# Fitting a nanobody to a Rieske protein, mutation by mutation

The surface this nanobody covers is a patch of loops, with a little helix and some strands alongside, where acidic side chains and a glutamine lie near a valine and two tryptophans. It belongs to our target, a Rieske (2Fe-2S) protein from a Flavobacteriales bacterium.

Target sequence: MGGEGIRWHRTGVTHAGDMQEGVPARVHVAGKAICLVRWKGRVHALLDRCPHQGNSFAGGWCEGEHLVCPAHRKGFNLATGHSRGGGTDRATVIPVQERPDGLYVGLARSGLKIFGMRLW

Starting nanobody: QVQLVESGGGLVQAGGSLRLSCTASGRTFSNLVMAWFRQAPGKEREFLATVYVRIGRTYYMDSVKGRFTISRDKGKNTVYLQMDSLKPEDTAVYYCTAVEIGEISKRYWGQGTQVTVSS

Predicted complex (target, then binder):
């Protein structure tokens, strides 16, 4: 979602073209575990925590429009996070940008205050 | 660390077939997700196909789907790429790669093997 209140962080992935299609992998960004996956030519990012029981998506795969968690084969839409099959669980989708120097993810800024001019 | 050794490249006529092999060592083979990439002169490296060694799940890019088959032999720590119906556009250096499940930034690469498809 929008640019205001979002801070863009390097993921450490410098060549998105070297990602295997449909193979989710975990990176750590700003203290959070983030799942990155390239699927059908687009890079997607989600919090690397399956909403069912908190397992990592690493070791999972993509089918259609969904990321499949390896633990219980639960599928989550890559664009919206909604559970496949009508469940109430929802994965957290993270904004991603492909820049010339690599992949970035957008995370909510913590504590930017107009009067508290520090925080950087 | 993981070491990868490719073999099976060569010169083949259009319409022909080749089978590439890639033998992995240095880590538990079943924990790998292995893939083939290729790079033609002057082009960027292109992902082709992958196999999850433990469960055998595969994925193929549309450009090679139906013509290329990735497979593995866990007993030989080897992944294969069977390439059928080869076209001159398939001419490239083919690379075997591996990652351990969950590791995107630590990809291991073989030396590459040349495939040349003549018209």
């Amino acid at each position: 979602m929008g640019g205001e209140g979002i801070r863009w962080h390097r993921t450490g992935v410098t060549h998105a073209g070297d990602m295997q299609e449909g193979v989710p992998a975990r990176v750590h960004v700003a203290g959070k575990a983030i799942c990155l996956v390239r699927w059908k030519g687009r890079v997607h990012a989600l919090l690397d925590r399956c909403p069912h029981q908190g397992n990592s998506f690493a070791g999972g795969w993509c089918e259609g429009e969904h990321l499949v968690c390896p633990a219980h084969r639960k599928g989550f839409n890559l664009a919206t996070g909604h559970s496949r099959g009508g469940g109430t669980d929802r994965a957290t989708v993270i904004p991603v940008q492909e820049r010339p120097d690599g992949l970035y993810v957008g995370l909510a800024r913590s504590g930017l205050k107009i009067f508290g001019m520090r925080l950087w | 660390q993981v070491q990868l050794v490719e073999s099976g490249g060569g010169l083949v006529q259009a319409g022909g077939s080749l089978r590439l092999s890639c033998t992995a060592s240095g880590r538990t083979f079943s924990n790998l997700v292995m893939a083939w990439f290729r790079q033609a002169p002057g082009k960027e490296r292109e992902f082709l196909a992958t196999v999850y060694v433990r469960i055998g799940r595969t994925y193929y890019m549309d450009s090679v789907k139906g013509r290329f088959t990735i497979s593995r032999d866990k007993g030989k720590n080897t992944v294969y790429l069977q390439m059928d119906s080869l076209k001159p556009e398939d001419t490239a250096v083919y690379y075997c790669t591996a990652v351990e499940i969950g590791e995107i930034s630590k990809r291991y690469w073989g030396q590459g093997t040349q495939v040349t498809v003549s018209s």

Numbering is sequential along each chain, with no antibody scheme. Initially, the binder's CDR1 loop meets target Q20 and V23, CDR2 reaches target W39 and W61, and CDR3 touches target D18, Q20, A25 and G59. The framework helps cover target D18, Q20 and E21.

Each trial mutates the working design, the best so far. All structures and outcomes here are computed predictions, plausible but untested by experiment.

## Trial 1: Y52->Q

Does Y52->Q cost us anything in binding?

Result: No cost; predicted binding roughly holds. In CDR2, the tyrosine rests against target V23, G60 and W61 and hydrogen bonds to the G60 backbone. Glutamine keeps only the hydrogen bond, suggesting that the ring's packing is dispensable. The working design stays as it is.

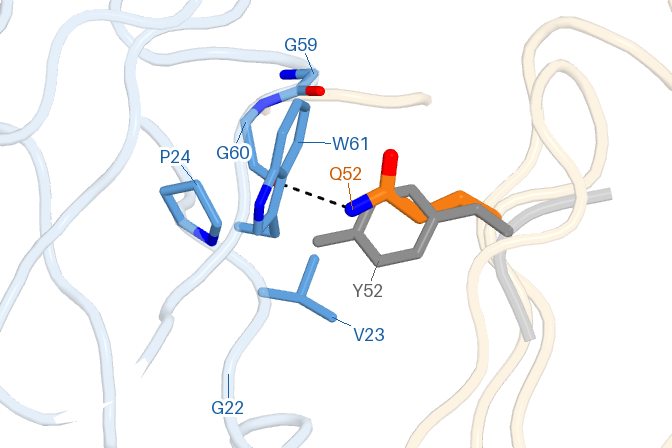
Y52->Q near target V23, G60 and W61, with the old side chain gray, the new one orange and target residues blue. Each close-up shows one of several predicted models, with close polar atoms joined by dashes; the text goes by what most predictions agree on, which may be fewer bonds.

## Trial 2: V33->A

Is the V33->A variant going to bind the target worse?

Result: No, it is predicted to bind far better. This CDR1 position still touches target V23, and its backbone now hydrogen bonds to target Q20, perhaps because a smaller side chain allows a closer approach. Binder T97 and V99 also settle against Q20, while binder R107 stops packing there and I104 leaves target A25. We keep the mutation.

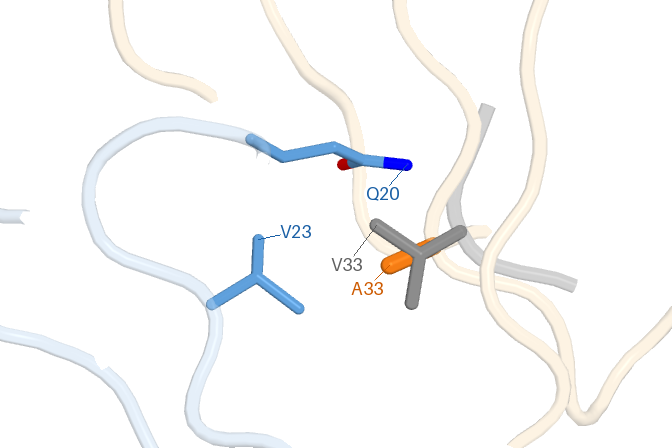
V33->A beside target Q20 and V23.

## Trial 3: Y52->Q, G102->L, K106->N

Are Y52->Q, G102->L and K106->N harmful or helpful to the complex?

Result: Helpful, the model predicts. Binder Q52 retains the contact with target G59 and the bond to G60, but gives up V23, which binder T50 now touches. In CDR3, G102 only grazes target R26, whereas L102 lies against it and adds a backbone hydrogen bond. Its neighbours I101 and E103 pair their backbones with that of R26. Binder position 106 has no steady contact either way, and F37, T97 and V99 lose their packing on target Q20.

Replacing a flexible glycine may steady CDR3 along the target strand, though that mutation is not tested alone. All three carry forward.

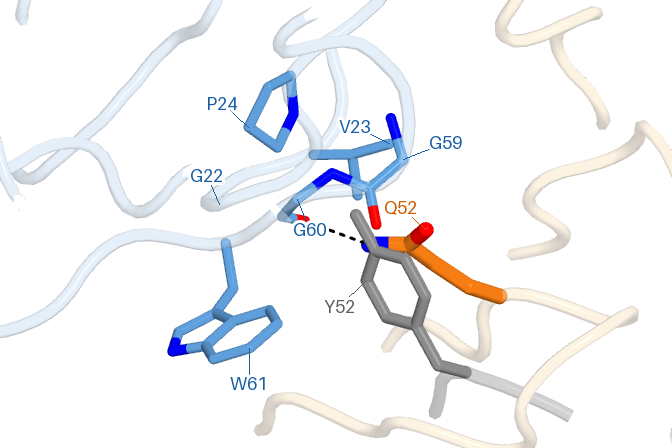
Y52->Q near target V23, G59 and G60.

## Trial 4: T50->L, R57->T, Y59->F

How do T50->L, R57->T and Y59->F rate as changes to binding?

Result: Very harmful, most likely; the model finds no reliable placement for the binder. In the working design's CDR2, T50 hydrogen bonds to target Q20 and touches V23, R57 leans on target W61, and Y59 covers target E21 and W39. The mutations remove the hydroxyls at 50 and 59 and shorten 57, but their effects cannot be separated. None is kept.

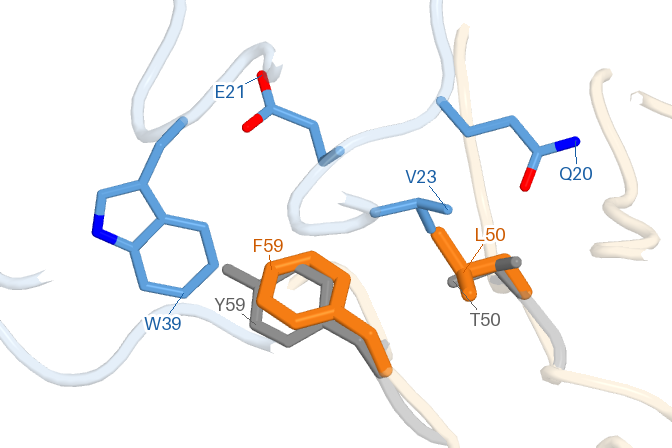
T50->L and Y59->F laid onto the earlier design's pose, near target Q20, E21, V23 and W39.

## Trial 5: I55->T, E103->D

Do I55->T and E103->D cost us any binding?

Result: No, the design gains predicted binding. In CDR2, I55 only brushes target G59, and threonine makes no steady contact. In CDR3, aspartate keeps the backbone bond to target R26 but loses glutamate's packing on target V27. Binder L102 also loses its bond and packing with R26. These contacts do not explain the gain. Both mutations join the working design.

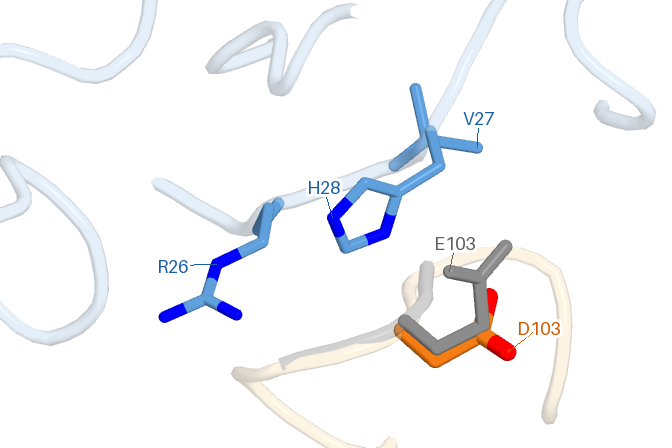
E103->D beside target R26, V27 and H28.

## Trial 6: A35->Y, V99->H

Is the variant with A35->Y and V99->H going to bind worse?

Result: Yes, far worse in the prediction, with no convincing complex. A35 in CDR1 sits against target Q20, and V99 in CDR3 just reaches it. Two rings may overcrowd the space around that glutamine. We drop both.

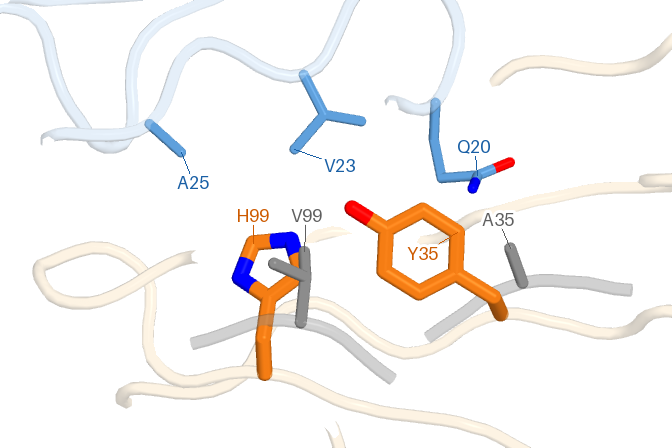
A35->Y and V99->H near target Q20, V23 and A25.

## Trial 7: A35->Q, R57->V, R107->H

Are A35->Q, R57->V and R107->H harmful or helpful?

Result: Predicted to be very harmful; the binder has no dependable orientation. Three contacts are altered at once: binder A35 with target Q20, R57 with target W61, and CDR3's R107 with target D18. Crowding at the first or lost reach at the others could be responsible. The working design is unchanged.

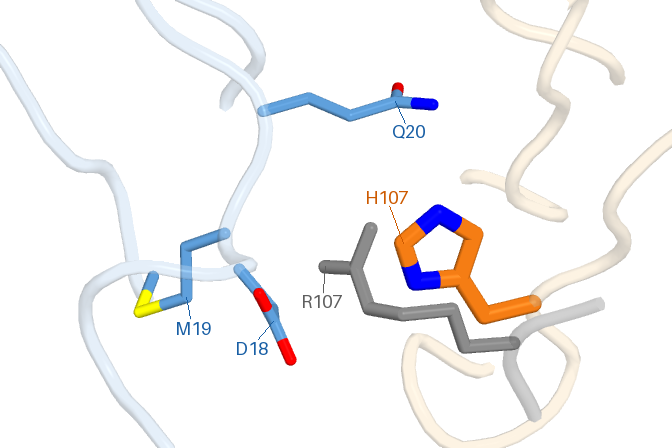
R107->H near target D18, M19 and Q20.

## Trial 8: A98->R, I101->F

How should we rate A98->R together with I101->F?

Result: Most likely very harmful, and the model cannot place the variant with confidence. In CDR3, A98 has no steady target contact, while I101 touches target A58 and pairs with the R26 backbone. A long charged residue or a bulky ring might distort the loop. Neither is kept.

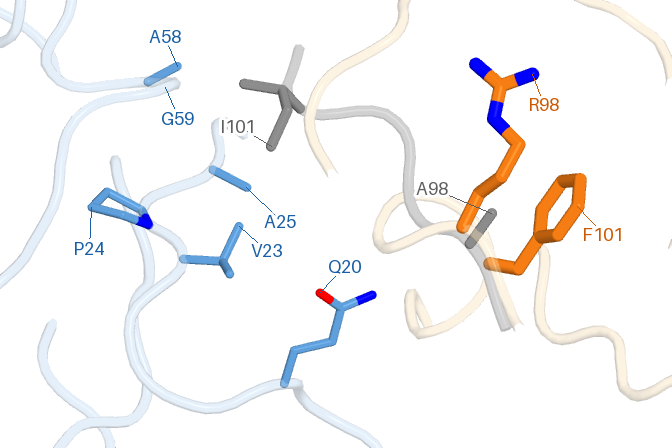
I101->F and A98->R laid onto the earlier design's pose, near target Q20, A25, A58 and G59.

## Trial 9: A35->P, Y59->L, V99->T

Do A35->P, Y59->L and V99->T cost us anything?

Result: No cost; computed binding is about level. Compact proline still fits against target Q20, and leucine takes over tyrosine's contacts with target E21 and W39. Binder T99 gains a hydrogen bond to target Q20, and R107 gains one to the backbone of target T14. Binder A33, however, loses its bond to Q20, and T50 slips off target V23. Gains and losses seem to cancel, and we keep the working design.

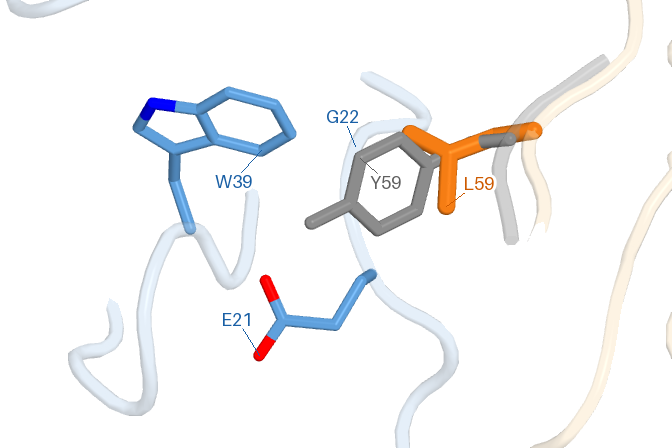
Y59->L beside target E21, G22 and W39.

## Trial 10: R57->G, D103->Y

Will the variant with R57->G and D103->Y bind worse?

Result: Yes, it is expected to bind far worse, and no trustworthy arrangement emerges. Glycine removes the side chain that rests on target W61, while tyrosine puts a large ring where CDR3 pairs with target R26. Either could matter, and both are discarded.

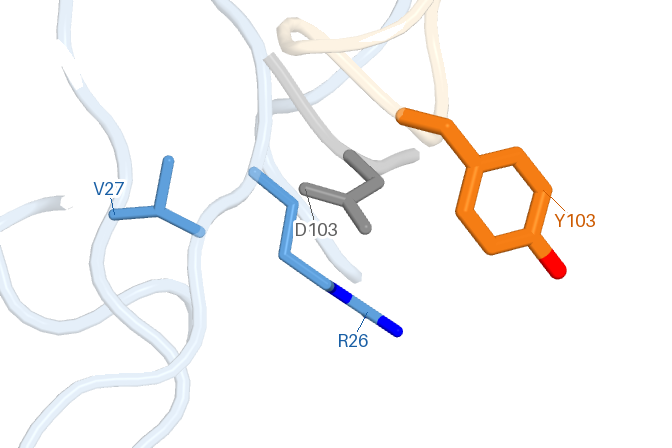
D103->Y near target R26 and V27.

## Trial 11: D103->V

Is D103->V harmful or helpful to the complex?

Result: Very harmful in the model, which no longer settles on a binding mode. Binder D103 bonds to target R26 through its backbone, which valine could also do in principle, so the contact alone does not explain the loss. Since glutamate also supports the pairing, the loop may need an acidic or polar side chain here to hold its shape. D103 stays.

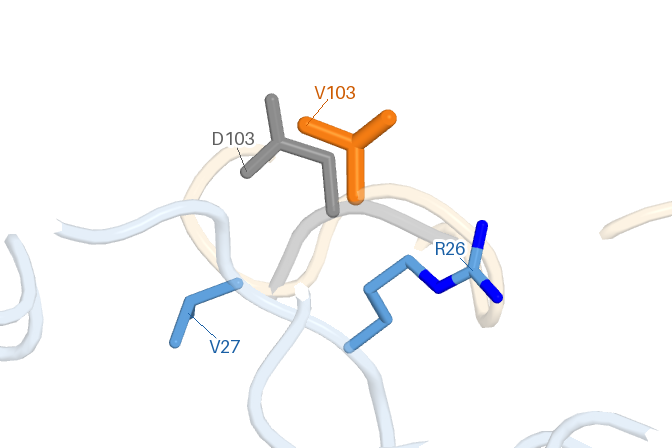
D103->V near target R26 and V27.

## Trial 12: T50->H

How does T50->H rate as a change to binding?

Result: Neutral, most likely, by the prediction. Threonine hydrogen bonds to target Q20 and nestles against Q20 and V23. Histidine bonds instead to the backbone of target E21 and touches G22 and V23. One polar contact apparently substitutes for another, and the working design retains T50.

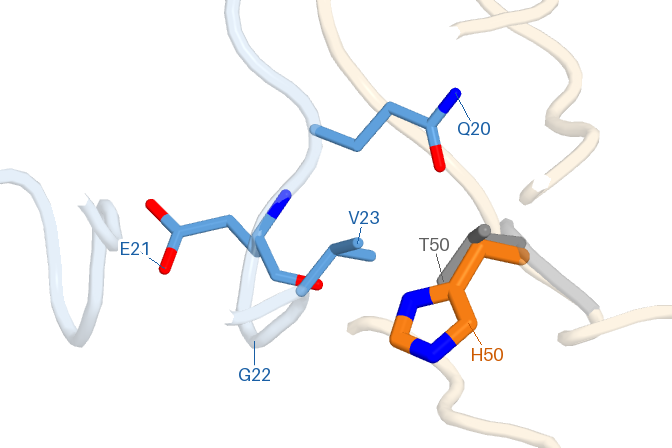
T50->H beside target Q20, E21, G22 and V23.

## Trial 13: E100->Q, D103->Y

Do E100->Q and D103->Y cost us any binding?

Result: Yes, a great deal of predicted binding is lost. Beforehand, binder E100 skims target A25 and D103 pairs with target R26. Afterwards the binder shifts, and neither position holds a steady contact. Binder A33 also loses its bond to target Q20, and I104 leaves target V27. Trial 11 makes position 103 the stronger suspect, although E100->Q is not isolated. We keep neither.

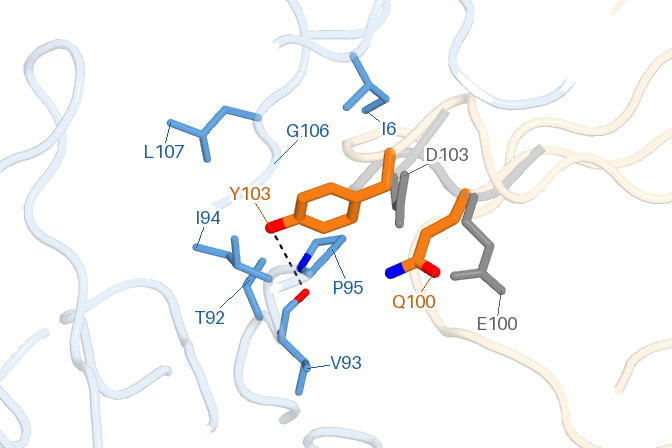
D103->Y and E100->Q with the old binder laid onto the new pose, near target I6, T92, V93, I94 and P95.

## Trial 14: R107->H

Is the R107->H variant going to bind worse?

Result: Yes, it is modelled as far worse, with no credible docking. Binder R107 lies along target D18 and hydrogen bonds to its backbone. Histidine is shorter and mostly uncharged, so it probably lacks both the reach and the attraction to this acidic spot. This mutation alone could account for trial 7. R107 stays.

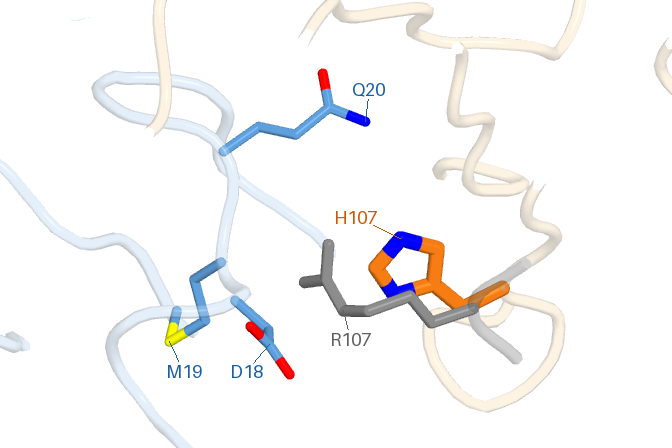
R107->H beside target D18, M19 and Q20.

## Trial 15: R57->H, Y59->D, L102->I

Are R57->H, Y59->D and L102->I harmful or helpful?

Result: Very harmful, as computed. The binder moves, and position 57 loses target W61, 59 loses target E21 and W39, and 102 loses its light touch on target R26 and A58. Binder M61 also leaves target E21, D103 unpairs from target R26, and R107 stops packing against target D18. Aspartate at 59 may repel target E21, but it is only one of three changes. None carries forward.

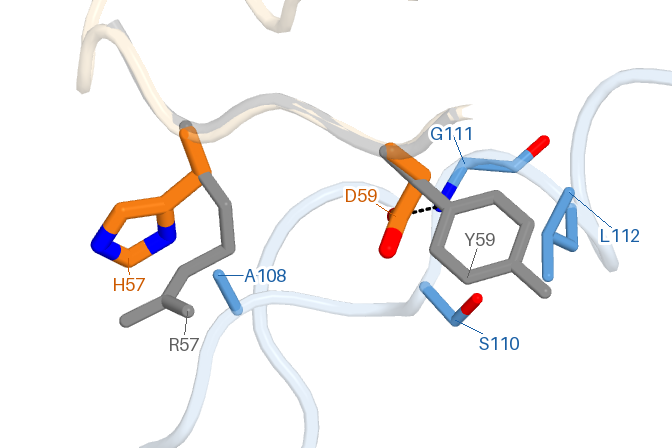
Y59->D and R57->H with the old binder laid onto the new pose, near target A108, S110, G111 and L112.

## Trial 16: R57->L, E100->D, S105->A

How do R57->L, E100->D and S105->A rate?

Result: Most likely neutral for predicted binding. Leucine still rests on target W61 and removes a positive charge close to target R73, suggesting that position 57 contributes mainly nonpolar packing. In CDR3, position 100 still grazes target A25, and 105 still touches target G12. The working design stands.

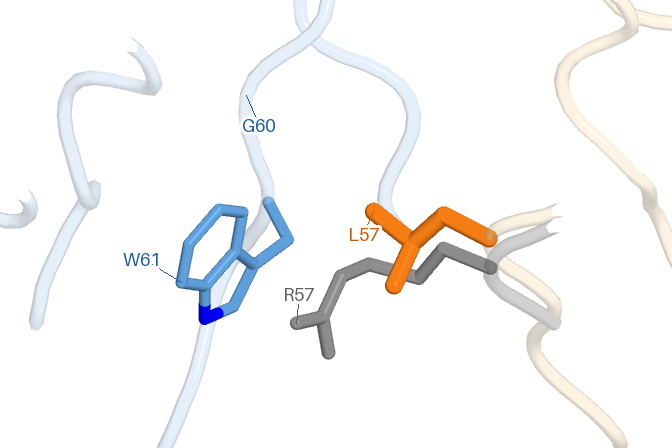
R57->L beside target G60 and W61.

## The best design

The best design comes from trial 5 and is predicted to be far better than the start, with a confidently modelled interface. It carries V33->A, Y52->Q, I55->T, G102->L, E103->D and K106->N.

Final sequence: QVQLVESGGGLVQAGGSLRLSCTASGRTFSNLAMAWFRQAPGKEREFLATVQVRTGRTYYMDSVKGRFTISRDKGKNTVYLQMDSLKPEDTAVYYCTAVEILDISNRYWGQGTQVTVSS

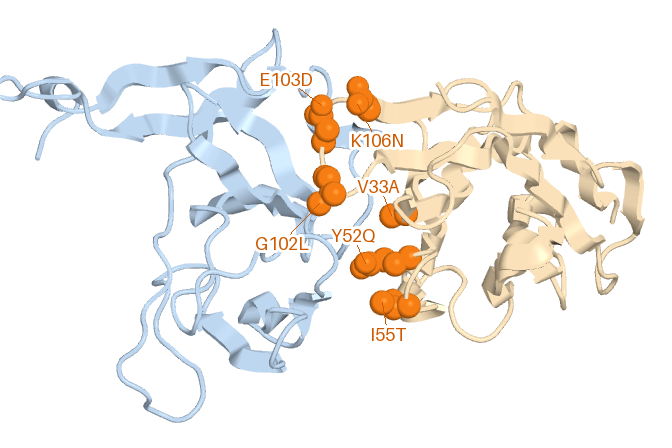
The whole final complex, with the target pale blue, the binder pale orange and side chains that differ from the start as orange spheres.

## What this target wants

Around target Q20 and V23, the predictions favor small binder residues. Alanine at 33 is the only gain traced to a single mutation. Position 35 accepts alanine or proline, while tyrosine and glutamine appear only in combinations that fare badly. Nearby, hydrogen bonding side chains suit positions 50 (threonine or histidine) and 52 (tyrosine or glutamine).

Along target R26, they favor backbone pairing through binder I101, D103 and I104, with I104's hydrophobic side chain against target A25, V27 and L36. Position 103 does best with an acidic residue; valine fails alone, and tyrosine fails in both of its combinations.

At target D18, they favor arginines: binder R107 at the backbone and framework R45 in a salt bridge, with the binder's F37 and W109 packed alongside. Target W61 and W39 suit side chains with ample nonpolar surface, namely arginine or leucine at binder position 57 and tyrosine or leucine at 59.

The clearest things to avoid, by these predictions, are histidine at 107 and hydrophobic residues at 103. Combined mutations also caution against bulk at binder positions 35, 98, 99 and 101, short side chains at 57, and a negative charge at 59.